Engineer: The target is a nucleotidyltransferase from the Bacillus cereus group.

Target sequence: MERNLLFSAVVGSHNYGLNDENSDVDRKEFYIPTFHDLVHKTNFEKSITSNDVDVEIKDVRSLINLFSKSNASYIEVLFSEQVGTTVETGRFFKKLYALRHDIARMNLPRLLACCLGMALSSLKEADKINNSVADANLKTPGKSLMKAYRVLDLFIRFYIGGFEDFGGAVYYSESERSTLLDIKNNKTPYEDALEMIKQKEKIVLELRESIADFHNPGHFEETKKKIELIVEEVIREFLMH

Starting minibinder: MKKKKYLAEMTARWYDKDGELLSDPKLFGFLVTVDEDKTEDDIADMILDAFGFYDGEDYTIEYEFEFEEIED

Analyst: Every structure and outcome here is a computed prediction, untested by experiment.

Engineer: K3, on the binder's first strand, forms a salt bridge with target E81 and rests against target Y171. Were the binder to carry K3→Q, how would it fare?

Analyst: Likely worse than the starting design, which remains the current lead. No reliable bound structure emerges. Glutamine is neutral, so losing the charge pairing with E81 is a plausible cause.

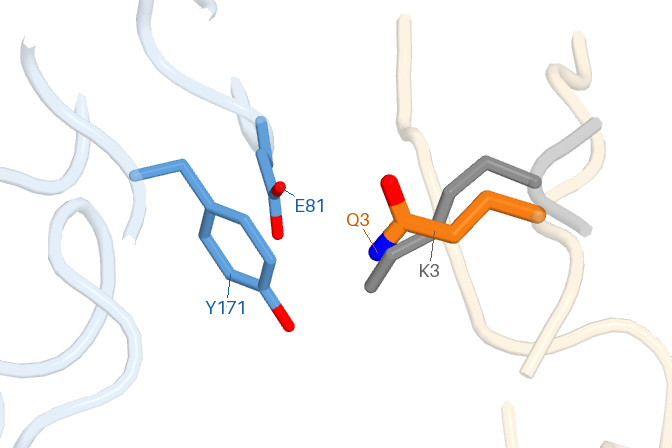
K3→Q near target E81 and Y171, with the old side chain gray, the new one orange and target residues blue. These views use one predicted model apiece and draw its polar contacts as dashes; a bond that most other predictions lack is treated as absent in the text.

Engineer: V32, on the binder's second strand, touches target Q82, and loop residue G52 grazes target R27. What is the expected outcome of V32→H + G52→S?

Analyst: Binding is likely impaired, and the placement becomes uncertain. Histidine may suit the strand less than valine, or the loop may need glycine's flexibility, but the effects cannot be separated.

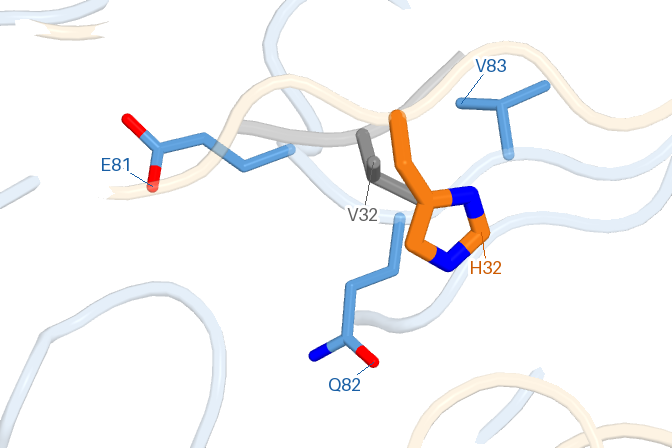
V32→H with target E81, Q82 and V83.

Engineer: Binder T33 contacts target E81, including a hydrogen bond between their backbones. F51, on the binder's helix, sits against target S8, R27, Q82, V83 and G84. Does T33→N + F51→M weaken binding?

Analyst: Yes, it is predicted to, with no dependable binding arrangement. Asparagine favors strands less than threonine, and flexible methionine lacks phenylalanine's broad ring. Either could be responsible.

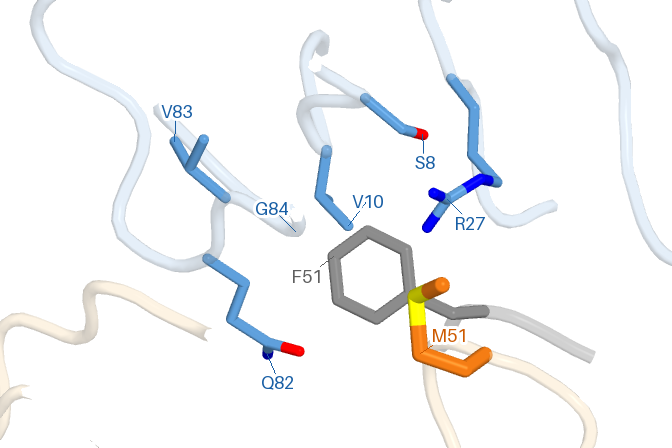
F51→M with target S8, V10, R27, Q82, V83 and G84.

Engineer: Binder K3 pairs with target E81, and K5 hydrogen-bonds to target Y97. On the second strand, L27 meets target V87 through backbone bonding and packing, while F28 brushes target T85 and V87. How would K3→D + K5→F + L27→F + F28→V fare?

Analyst: Likely worse than the current lead, again without a trustworthy complex. Aspartate would face E81 with a like charge, and phenylalanine cannot make lysine's side-chain hydrogen bond, though no single mutation can be blamed.

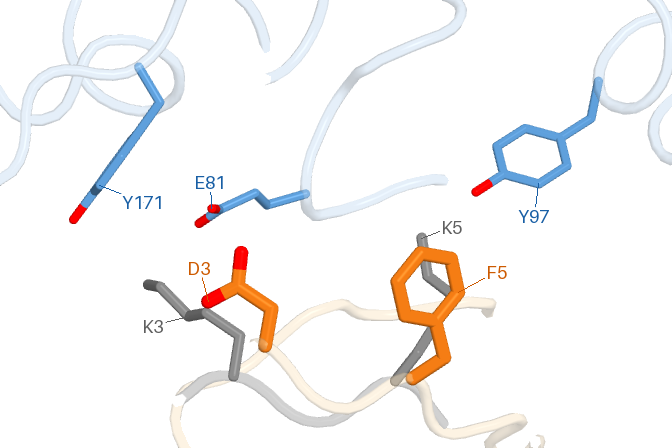
K3→D and K5→F, with the variant laid onto the earlier design's pose, near target E81, Y97 and Y171.

Engineer: G29, on the binder's second strand, shares a backbone hydrogen bond with target T85. What outcome is expected for G29→L?

Analyst: Binding is likely improved, and this becomes the current lead. Leucine keeps the backbone bond and reaches target V87. It probably adds hydrophobic burial while steadying a strand that glycine leaves flexible.

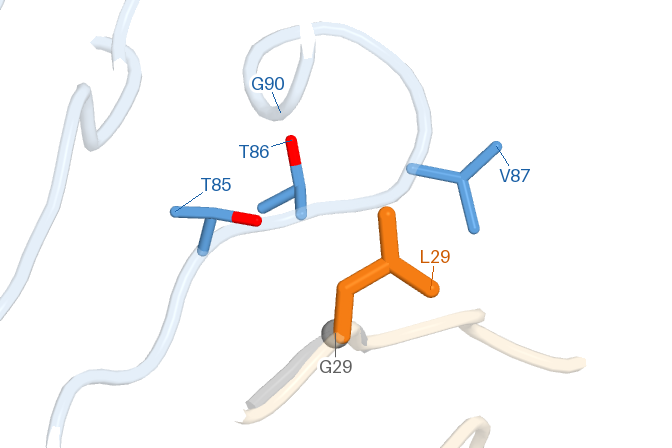
G29→L with target T85, T86, V87 and G90.

Engineer: Binder V32 lies against target Q82, and F51 occupies the patch around target S8 and R27. Does V32→I + F51→Y weaken binding?

Analyst: Yes, the predicted loss is large, and the binder has no clear placement. Both changes add only a little bulk, so one site may be tight. Burying tyrosine's hydroxyl could also be costly, but that mutation is not isolated.

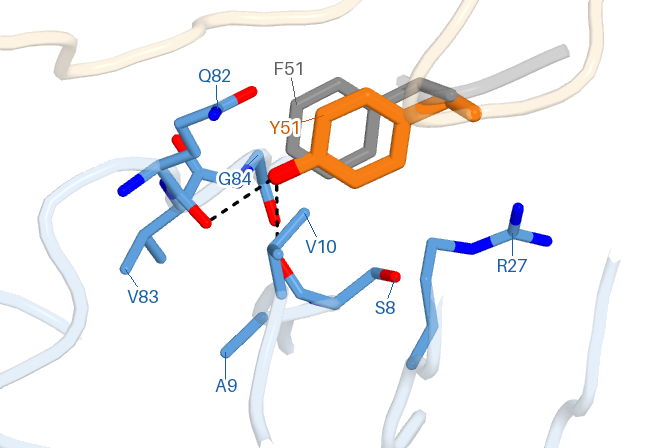
F51→Y with target S8, A9, V10, R27, Q82, V83 and G84.

Engineer: The backbone of A50, on the binder's helix, hydrogen-bonds to target R27. Were the binder to carry A50→N, how would it fare?

Analyst: Likely better, so it becomes the current lead. N50 keeps that bond, touches target V25 and hydrogen-bonds to target Q82. Binder M46 also meets Q82, although binder L31 loses contact with target Y97, and F51 with target G84. The small amide seems well suited to its polar neighbor Q82.

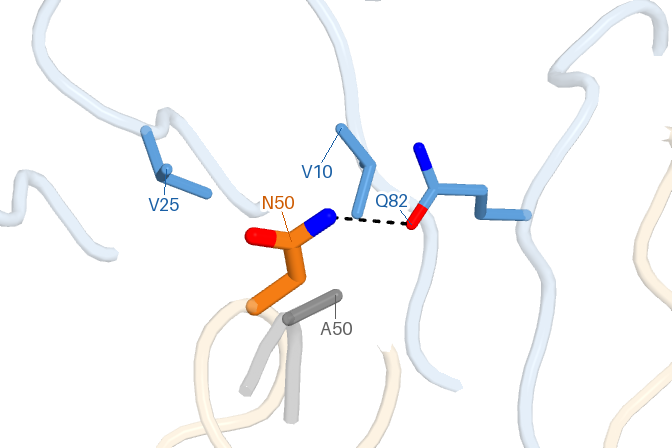
A50→N with target V10, V25 and Q82.

Engineer: Binder L29 bonds to the backbone of target T85 and touches V87, while binder F30 lies over target G84. What is expected from L29→F + F30→L?

Analyst: Binding is likely much impaired, with no credible bound structure. A ring might crowd position 29, or leucine might cover the flat glycine surface poorly. Keeping both positions hydrophobic is apparently not enough.

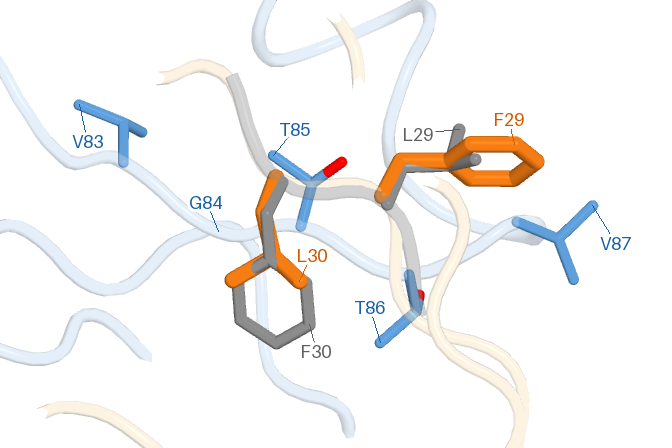
L29→F and F30→L with target V83, G84, T85, T86 and V87.

Engineer: Binder F28 now touches target T86, and L29 meets T85 and V87. Binder N50 engages target V25, R27 and Q82, while F51 contacts target S8, V10, R27, Q82 and V83. Does F28→T + L29→E + N50→L + F51→Y weaken binding?

Analyst: Yes, severely in the prediction, and the placement is unreliable. Glutamate would put a charge beside hydrophobic V87, leucine cannot make the amide's bond to Q82, and tyrosine appears in another poor variant. Their individual shares are unknown.

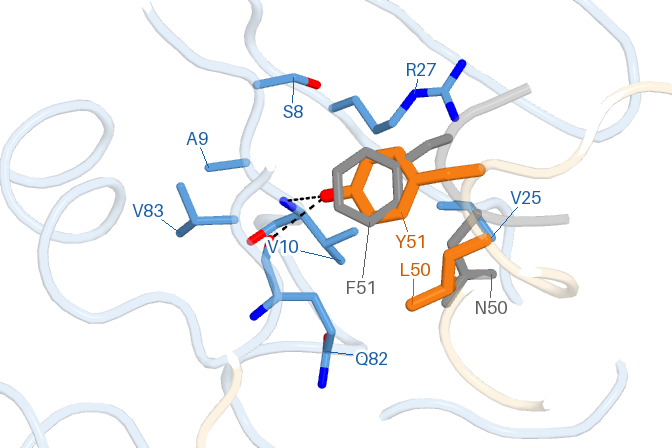
F51→Y and N50→L with target S8, A9, V10, V25, R27, Q82 and V83.

Engineer: Binder F30 covers target G84. How would F30→W fare?

Analyst: Likely on par with the current lead, which stays. Tryptophan still covers G84 and also reaches target V83. Glycine's lack of a side chain seems to leave room for either ring, but the added contact brings no evident gain.

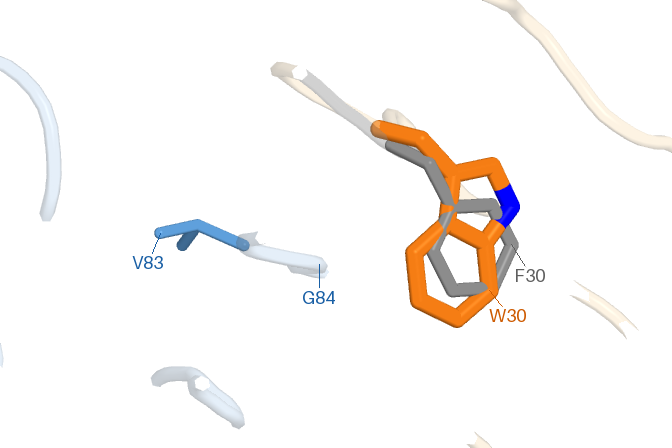
F30→W with target V83 and G84.

Engineer: In the current lead, binder K3 keeps only its salt bridge to target E81. Binder L27 touches target V87 and bonds to its backbone. What is the expected outcome of K3→R + L27→E?

Analyst: Binding is likely improved, and both mutations carry forward. R3 holds the salt bridge and regains contact with target Y171, while binder E27 preserves both interactions with V87. Arginine's flat, charged tip may suit an acid beside an aromatic ring, but neither mutation can take the credit alone.

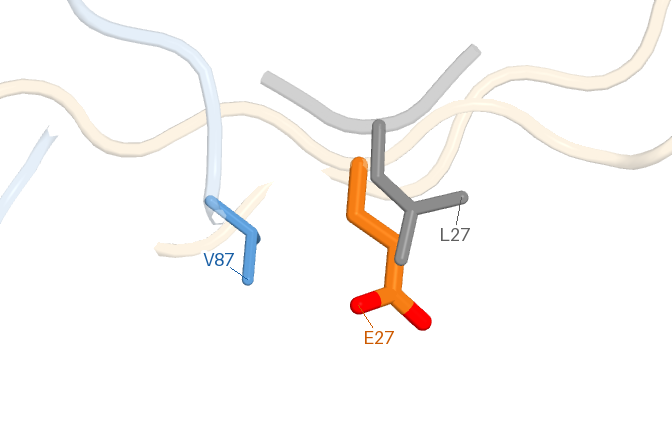
L27→E with target V87.

Engineer: S23, in a binder loop, has no persistent contact with the target. Does S23→Q weaken binding?

Analyst: No, predicted binding is about the same, and the current lead stays. Glutamine makes no lasting contact either, as expected for a polar swap away from the interface.

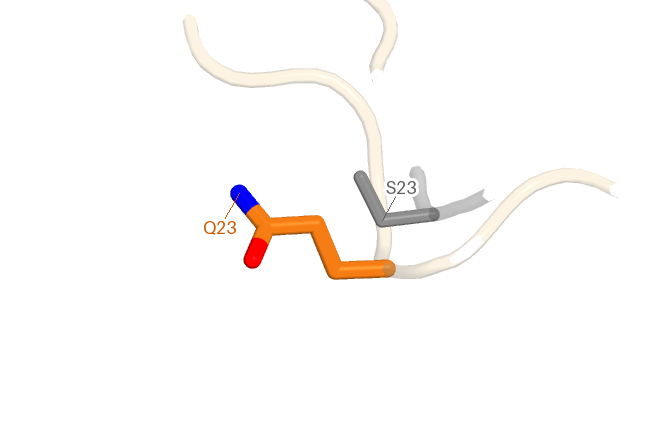
S23→Q, with no target residue close enough to be drawn.

Engineer: Binder E9 is on the first strand, E20 and D58 are in loops, and Y63 is on the third strand. None consistently touches the target. How would E9→Y + E20→N + D58→N + Y63→S fare?

Analyst: Likely better, and all four enter the current lead. Only Y9 gains a contact, with target V87. Its ring may extend the hydrophobic cover there, but the variant also sheds negative charge, so the source of the gain is uncertain.

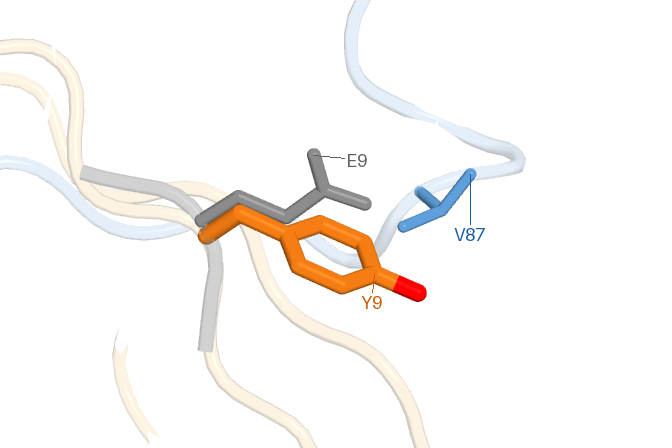
E9→Y with target V87.

Engineer: D35, on the binder's second strand, makes no regular target contact. What is expected from D35→P?

Analyst: Binding is likely comparable, so the current lead is kept. Proline also stays clear of the target. It often disrupts strands, but here it lies beyond the stretch that pairs with the target, which may explain the tolerance.

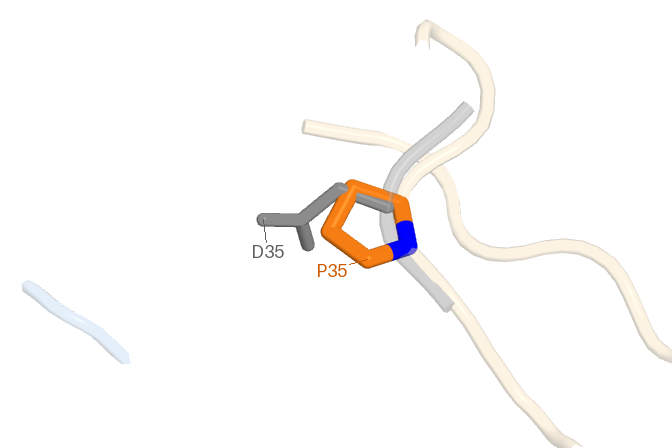
D35→P, with no target residue close enough to be drawn.

Engineer: Binder L29 meets target T85 and V87, V32 touches target Q82, F51 fills its patch, and loop residue Y54 skims target V53. Does L29→I + V32→L + F51→V + Y54→H weaken binding?

Analyst: Yes, by a large predicted margin, so it is set aside. I29 and L32 keep their partners, with I29 bonding further to T85, but V51 and H54 have no stable target contact. Binder N50 shifts away from target V25 toward R27 and Q82, while binder Y9 loses V87 and M46 loses Q82. Valine is probably too short to replace the ring at 51, though the other mutations may contribute.

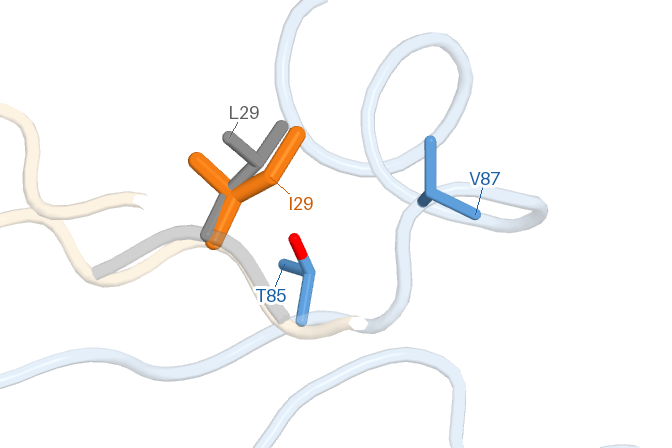
L29→I with target T85 and V87.

Engineer: Which design comes out best overall?

Analyst: The one carrying K3→R + E9→Y + E20→N + L27→E + G29→L + A50→N + D58→N + Y63→S. It is predicted to bind far better than the start, with a confidently modelled interface.

Final sequence: MKRKKYLAYMTARWYDKDGNLLSDPKEFLFLVTVDEDKTEDDIADMILDNFGFYDGENYTIESEFEFEEIED

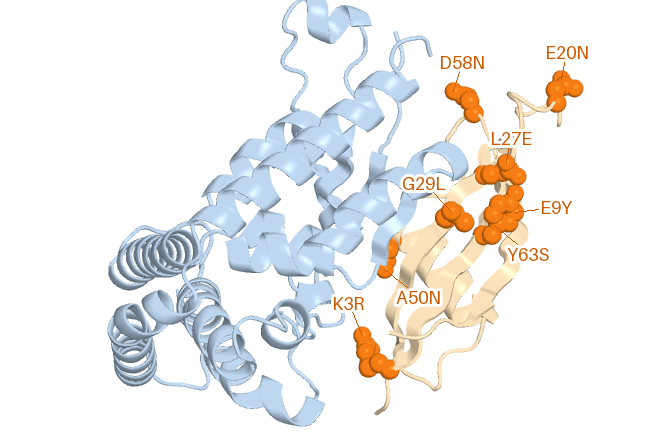
The whole final complex, with the target pale blue, the binder pale orange and side chains that differ from the start as orange spheres.

Engineer: What does this target want from a binder?

Analyst: The predictions favor strand pairing, with the backbones of binder positions 27, 29, 31 and 33 bonded to target V87, T85, V83 and E81. Leucine at 29 adds packing against V87, joined by tyrosine at 9, whose own contribution is less certain. Either phenylalanine or tryptophan suits position 30, over target G84.

On the first strand, they favor a positive side chain at 3 for target E81. The best design uses arginine there, and keeps K5 and L31 against target Y97. On the helix, they favor asparagine at 50 for target Q82, and phenylalanine at 51 for the patch formed by target S8, V10, R27, Q82 and V83.

They argue against removing the charge at 3 or returning to glycine at 29. Keeping V32 and F51 also looks prudent, since every variant replacing either fares worse, although always with other mutations present. Changes at binder positions 23 and 35, off the interface, make little predicted difference.